Designing a small helical binder for an AbiEi antitoxin domain

This site on a bacterial AbiEi antitoxin C-terminal domain-containing protein poses a problem of mixed chemistry. Charged side chains on a helix lie near a strand and loops bearing greasy, aromatic and polar groups. A binder has to cover the greasy parts while giving partners to the polar groups it takes away from water.

Target sequence: MAKKLNPILVQNELSGKKIFIFTPLEFERLFGVSSKATTSFIFDHTRKNLFSKLRNGLYALTSNLPSELLIANKLYQPSYISLEYALSYHHLIPETVYTITSATTKPTREFEALDKIYHYYKIKREAFLGYEPKKIDGVTVLIAEPEKALVDYLYFVSLKKKALNERLTTKNLNRRKVLEYAEAFKREGLLRLMEKIL

Starting binder, 87 residues: HDDFRRRRRRRRRRRLLLRFIRGALAYLRVNGEYYPEFLPMEIGIYRARGEEDGDYAEIARRLRAARSSEEAEEIFREFYRRFAREQ

The predicted pose of the binder on its target:
């Protein structure tokens, strides 16, 4: 039986189930309503600031904005957080990284959502691995292991698309994992770069 | 010799395959979504490089036939258990 949609009931249900980021299809399933009712309600209440639009087809509850890392995992899929953001998270570079960087198998792209920039960098399907679920600030997100964050980043350095960070620290990394991850890219330039840095 | 190099390369490829399957399982559990990037062509590439012939072709075929994320997850779990036991 479909519930009568109103903003108070919807907000209470989403908050109670801790669903702070959703698609129209997830909304349909949760509330048992038609696609048309879903589209109309989401449109009307995004204009009224009950919802914040993150992109076409992805919305957040404005009263409980999701973490930036969860947004990064959901904006452009498949993806996992990697590259400079993950390097900083794992303390492999000393800089604080404000742009959230992710690896994907889809075309390289960026999004702006809620005044934050999200970059997605294409890697080969064979290299889409080496990430793990990690609970960060109460939410589970997919983020590269330190070794894979390094390899994803160095792949783009080897392509001359990113500059090498001179303060990169690799001392505590599992050397075998790094080399095995690098082999998944099947790129001689990456392997040569790894030999210099490790 | 060539045999030593071949065994070393085979062991590395197998570890990489297990990491791939582990990642796919984590992705499916966290996101609840079945994506083409988990499709068998990538696993078939590992087979073509001298991993286990029949197993990789079988996992590729079954993943292409999967109709849901739950079915794909079970297929990945089955092959993860099988490959992990062979360690």
């Amino acid at each position: 039986m479909a519930k009568k949609l109103n903003p108070i009931l919807v907000q209470n249900e989403l908050s109670g189930k801790k669903i702070f980021i959703f698609t129209p299809l997830e909304f349909e399933r949760l509330f048992g309503v038609s696609s048309k009712a879903t589209t109309s309600f989401i449109f009307d209440h995004t204009r009224k600031n009950l919802f914040s639009k993150l992109r076409n087809g992805l919305y957040a509850l404005t009263s409980n904005l999701p973490s930036e890392l969860l947004i990064a995992n959901k904006l452009y899929q498949p993806s996992y957080i990697s590259l400079e953001y993950a390097l900083s998270y794992h303390h492999l570079i000393p800089e604080t990284v404000y742009t959230i960087t992710s690896a994907t198998t889809k075309p390289t792209r960026e999004f702006e959502a809620l005044d934050k920039i999200y970059h997605y960098y294409k890697i080969k399907r064979e290299a889409f691995l080496g990430y793990e679920p990690k609970k960060i600030d109460g939410v589970t997100v997919l983020i590269a292991e330190p070794e894979k964050a390094l390899v994803d980043y160095l792949y783009f350095v080897s392509l001359k698309k990113k500059a090498l960070n001179e303060r990169l620290t690799t001392k505590n990394l599992n050397r075998r994992k790094v080399l095995e991850y690098a082999e998944a890219f099947k790129r001689e330039g990456l392997l040569r770069l790894m030999e210099k840095i490790l | 010799h060539d045999d030593f190099r071949r065994r070393r390369r085979r062991r590395r490829r197998r570890r990489l395959l297990l990491r791939f399957i582990r990642g796919a399982l984590a992705y499916l559990r966290v996101n609840g979504e079945y994506y083409p990037e988990f499709l068998p062509m990538e696993i078939g590439i590992y087979r073509a490089r001298g991993e286990e012939d029949g197993d990789y072709a079988e996992i590729a075929r079954r993943l292409r036939a999967a109709r849901s994320s739950e079915e794909a997850e079970e297929i990945f779990r089955e092959f993860y258990r099988r490959f992990a036991r062979e360690q």

All structures and all gains or losses in binding described here are computer predictions, and none has been checked by experiment. Each mutant is made from, and compared with, the best design so far, called the template. Mutations are always in the binder.

What happens with R to W at position 19 and Y to L at position 27? Both lie in the first helix. R19 forms a salt bridge with target E180 and rests on Y181. Y27 hydrogen bonds to target Q77 and the backbone of S79, and lies against P78, F128, Y131 and L142.

Result: The mutant ranks much lower, and the model cannot place it reliably on the target. Tryptophan lacks the charge for the salt bridge, and leucine lacks tyrosine's reach and hydroxyl. Either loss could be responsible.

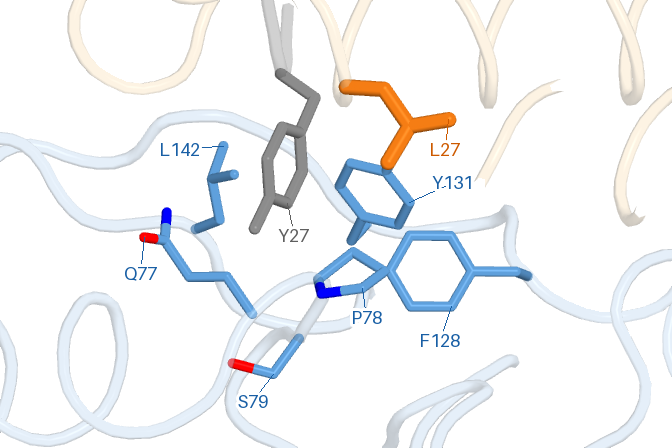
Y to L at position 27, with the mutant laid onto the template's pose, near target Q77, P78, F128, Y131 and L142; the old side chain is gray, the new one orange and target residues blue. Here and below, any dashes link polar atoms that lie close in one sampled model; the discussion ignores those that don't recur across predictions.

How does G to E at position 23 fare? This glycine in the first helix makes a hydrogen bond from its backbone to target Y131.

Result: Binding is predicted to be greatly impaired, and no dependable pose emerges. The helix probably passes too close to the target strand here to admit a long, charged side chain.

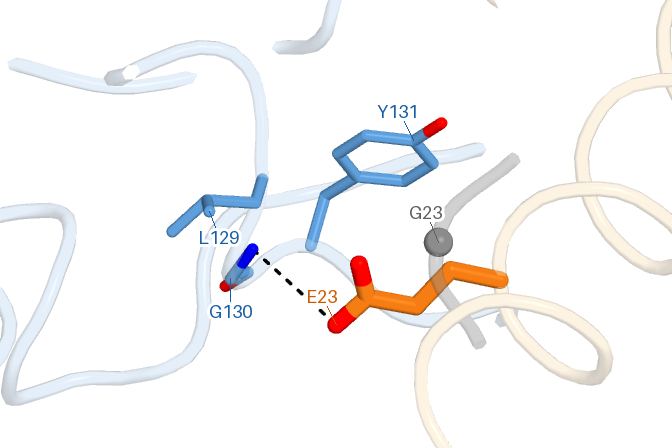
G to E at position 23, beside target L129, G130 and Y131.

What follows from L to A at position 16 with F to N at position 20? One helical turn apart, L16 and F20 both press against target L129.

Result: This pair ranks lower. A16 has no lasting contact, while N20 still meets L129. The binder shifts, losing the hydrogen bond from its Y35 to target Q77 and the contacts of its E42 and I45 with target R125 and E126. Poorer nonpolar cover for L129 is a likely cause, though the two mutations cannot be separated.

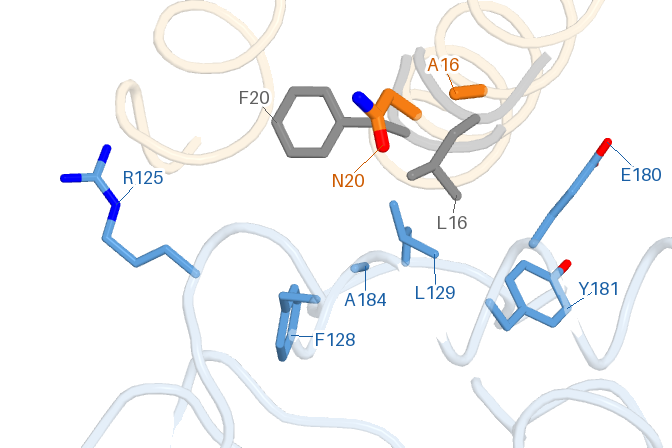
L to A at position 16 and F to N at position 20, with target F128, L129, E180 and Y181.

What about N to K at position 31 and E to L at position 33? N31, at the end of the first helix, hydrogen bonds to target Q77. E33, in the next loop, sits near the like charge of target E26.

Result: The mutant ranks far below the template and has no trustworthy placement. Any relief from removing the repulsion is outweighed. Lysine may suit the space near Q77 poorly, but the leucine could also be at fault.

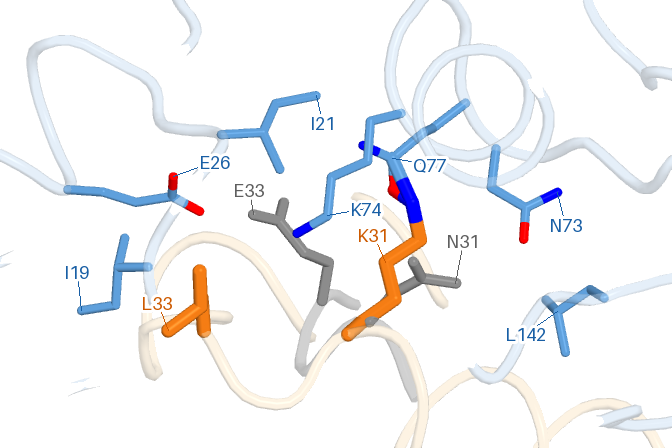
N to K at position 31 and E to L at position 33, with target E26, N73, K74, Q77 and L142.

What does L to M at position 16 do? The target contact of this leucine is L129.

Result: The mutation is predicted to improve binding, and the mutant becomes the template. M16 keeps L129 and also reaches target E180 and Y181. Its longer, flexible, unbranched side chain seems able to span the gap between the target's loop and helix.

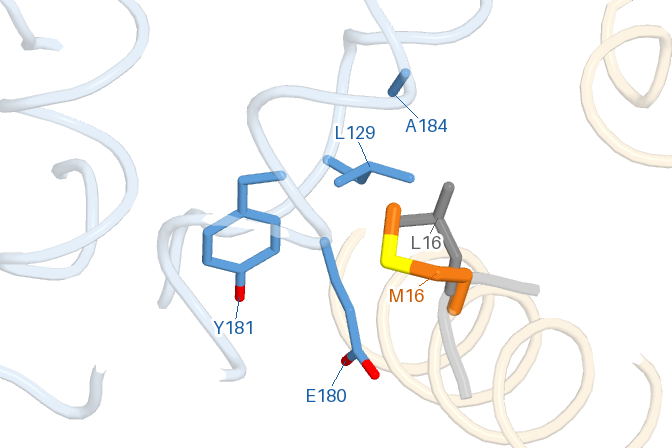
L to M at position 16, among target L129, E180, Y181 and A184.

How do M to F at position 16 and G to W at position 23 compare? M16 touches target L129, E180 and Y181, and G23 has its backbone bond to Y131.

Result: They rank much lower, with no reliable model of the complex. As with glutamate, crowding at position 23 is a plausible reason, so this says little about phenylalanine at 16.

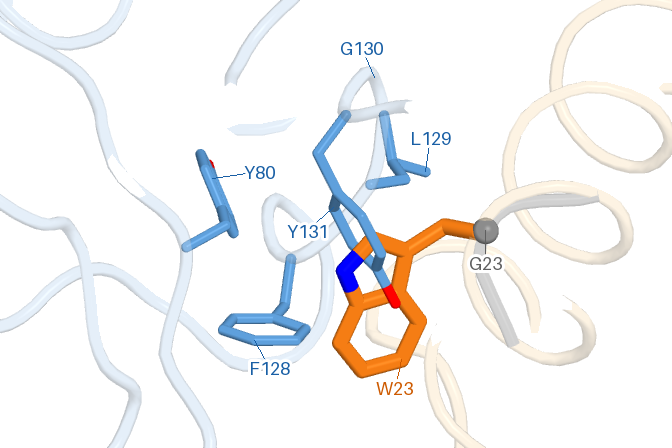
G to W at position 23, with the mutant laid onto the template's pose, near target F128, L129, G130 and Y131.

What comes of G to F at position 23 and E to W at position 42? G23 bonds to target Y131, while E42, in the second helix, has no persistent target contact in this template.

Result: A large loss of binding is predicted, and the pose is uncertain. Another bulky group facing the strand is the likelier culprit, although W42 is not tested alone.

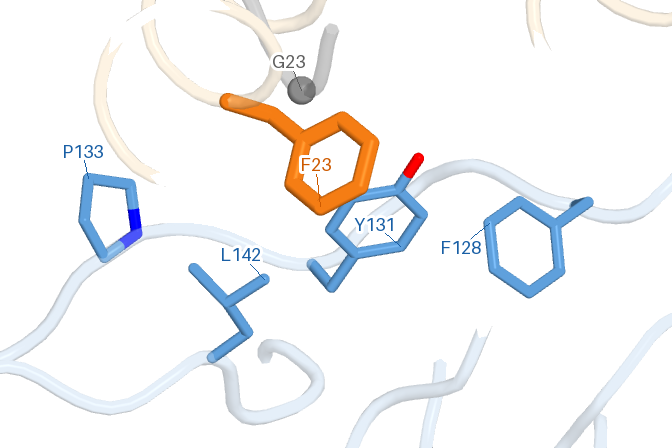
G to F at position 23, with target F128, Y131, P133 and L142.

And G to V at position 23 with N to I at position 31? G23 supplies the bond to target Y131, and N31 now only grazes target N73, K74, Q77 and L142.

Result: The mutant ranks much lower. V23 leans on Y131 without the backbone hydrogen bond, and I31 lies against N73, Q77 and L142. The binder moves: its E37 gains contact with target R125, but its R12 loses E180 and the salt bridge to E183. Branched valine may be wedging the helix out of position.

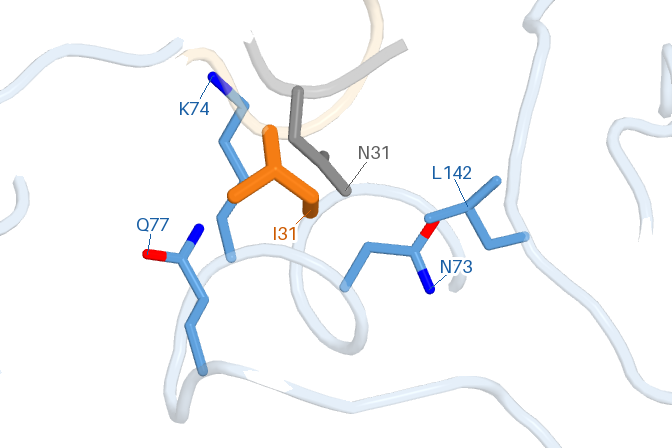
N to I at position 31, near target N73, K74, Q77 and L142.

What is the effect of R to H at position 19 and A to D at position 26? R19 pairs with target E180 and touches Y181. A26, farther along the same helix, rests on target P133.

Result: The mutations are predicted to impair binding. H19 keeps Y181 but loses the salt bridge, and D26 remains against P133. A shorter, mostly neutral histidine and a charge placed on a nonpolar proline ring could each contribute.

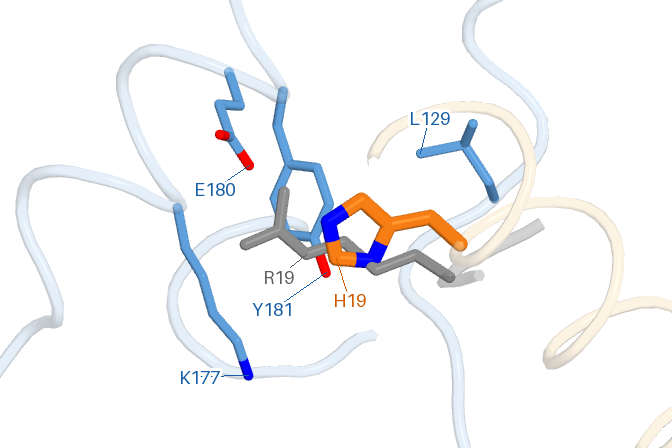
R to H at position 19, with target L129, K177, E180 and Y181.

Where do E to D at position 37 and A to L at position 48 leave the design? Both are in the second helix, where E37 just brushes target R125 and A48 makes no regular contact.

Result: The rank is about the same, and the template stays. Neither new residue engages the target, which may explain this. The pose shifts, with binder N31 regaining its bond to target Q77, Y27 leaving target Y131, and E33 moving away from target E26.

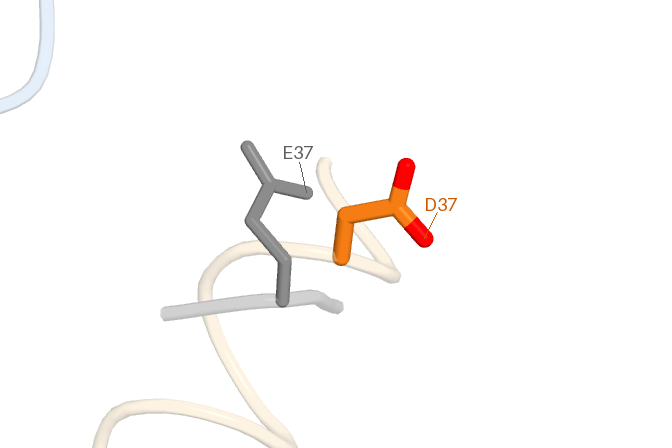
E to D at position 37, with the old binder laid onto the new pose and no target residue close enough to draw.

What does E to D at position 37 do alone? The glutamate being shortened has only that faint contact with target R125.

Result: Again the rank hardly moves, and the mutation is not kept. D37 also skims R125, and binder N31 replaces Y27 as the hydrogen bond partner of target Q77. Taken with the previous mutant, this suggests that neither acid length at 37 nor leucine at 48 matters much.

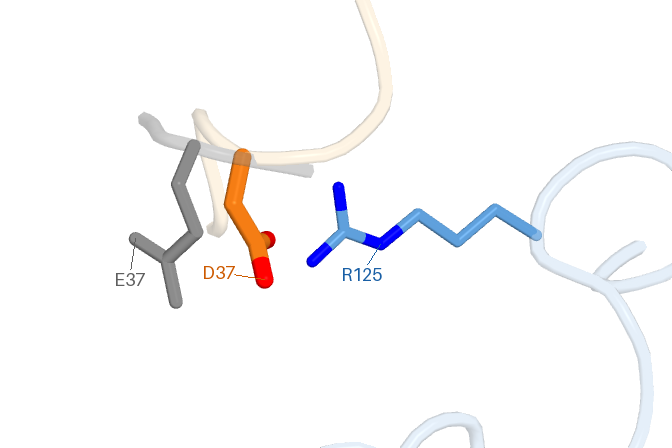
E to D at position 37, near target R125.

How does G to S at position 23 behave with N to I at position 31? G23 has its backbone bond to target Y131, and N31 lightly touches N73, K74, Q77 and L142.

Result: This mutant ranks much higher and becomes the template. S23 keeps the backbone bond, fits against target L129 and Y131, and adds hydrogen bonds to the backbone of G130 and Y131. I31 lies on target L142. Binder F20 gains target E126, and R29 and V30 gain P133, while M16 leaves Y181.

The earlier valine mutant also carries I31, so the gulf between the two comes from position 23. Serine appears small enough to fit, with a hydroxyl that satisfies the strand's backbone. How much I31 adds remains unknown.

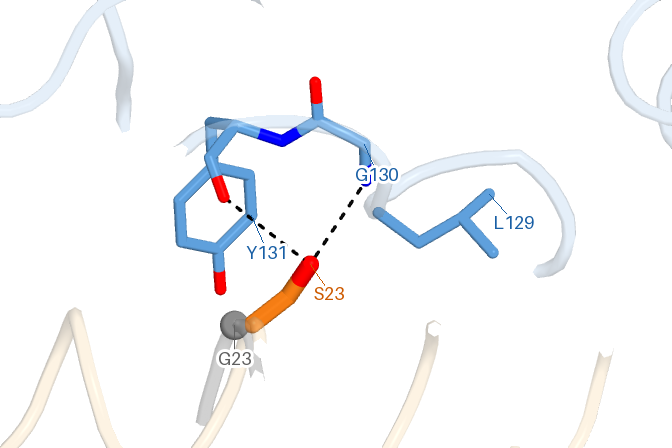
G to S at position 23, beside target L129, G130 and Y131.

What happens with Y to E at position 80 and R to E at position 81? Both sit in the fourth helix and make no sustained contact with the target.

Result: The mutant ranks lower. The glutamates do not engage the target either, yet binder F20 loses target E126, and R29 and V30 lose P133. Meanwhile M16, E37 and F38 gain target Y181, P78 and F128, respectively. The cause may be indirect, through the binder's fold or overall charge.

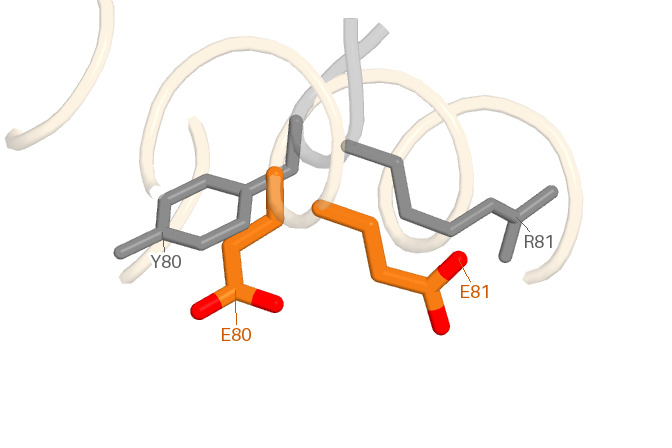
Y to E at position 80 and R to E at position 81, with no target residue close enough to draw.

What does F to Y at position 79 bring? This phenylalanine, also in the fourth helix, has no stable target contact.

Result: Predicted binding is greatly impaired. Y79 stays off the target, and the same contacts with target E126 and P133 disappear while a few others form. These changes do not explain so large a drop. The added hydroxyl might disturb packing within the binder.

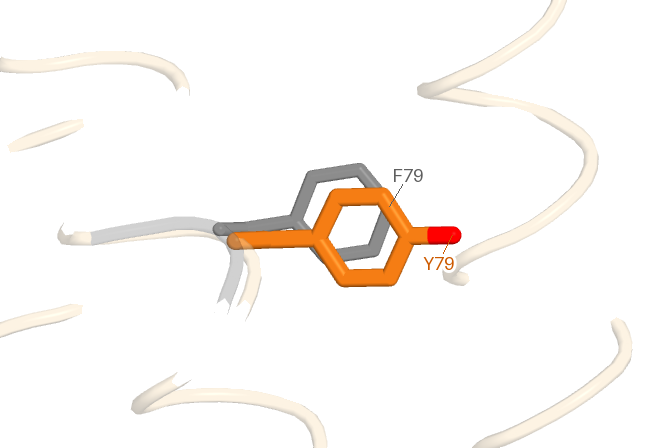
F to Y at position 79, with no target residue close enough to draw.

How do S to H at position 23 and I to V at position 45 fare? S23 touches target L129 and hydrogen bonds to G130 and Y131. I45, in the second helix, rests on target R125.

Result: The mutant ranks much lower and cannot be positioned with confidence. Histidine can form hydrogen bonds, but is probably too large here, like the other rings tried. A cost from V45 cannot be excluded.

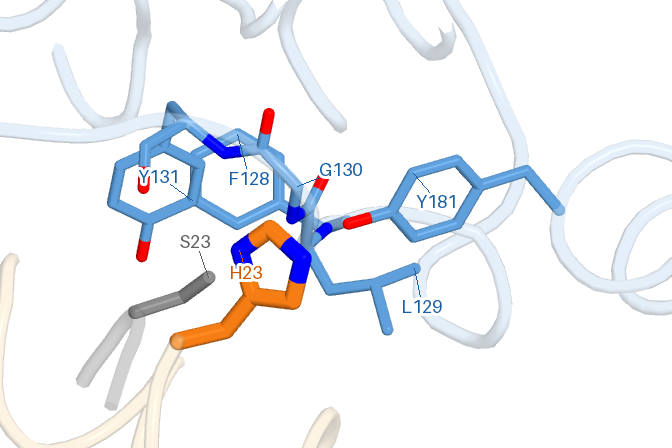
S to H at position 23, with the mutant laid onto the template's pose, near target L129, G130 and Y131.

The best design overall carries L to M at position 16, G to S at position 23 and N to I at position 31. It ranks much higher than the start, and its interface is predicted with confidence.

Final binder: HDDFRRRRRRRRRRRMLLRFIRSALAYLRVIGEYYPEFLPMEIGIYRARGEEDGDYAEIARRLRAARSSEEAEEIFREFYRRFAREQ

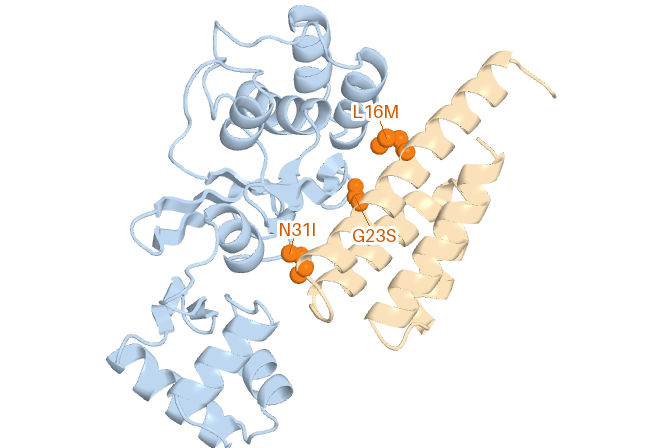
The whole final complex, with the target pale blue, the binder pale orange and side chains that differ from the start as orange spheres.

The predictions favor a binder whose first helix runs close to the target strand, with a small hydrogen-bonding serine at position 23 facing target G130 and Y131. They favor flexible, nonpolar methionine at 16, which shares target L129 with F20. In the final model, binder R12, R15 and R19 pair with target E180 and E183, and R22 with E145. Binder A26, V30 and I31 cover the nonpolar patch at target P133 and L142, while Y27 and Y35 combine ring packing with hydrogen bonds around target Q77 and P78. Most of these assignments rest on modelled contacts or paired mutations.

Above all, the predictions argue against large, branched or charged side chains at position 23. Less firmly, they discourage giving up R19, Y27 or the nonpolar pair at 16 and 20. They also warn against treating positions 79 to 81 as free to change merely because they lie off the interface.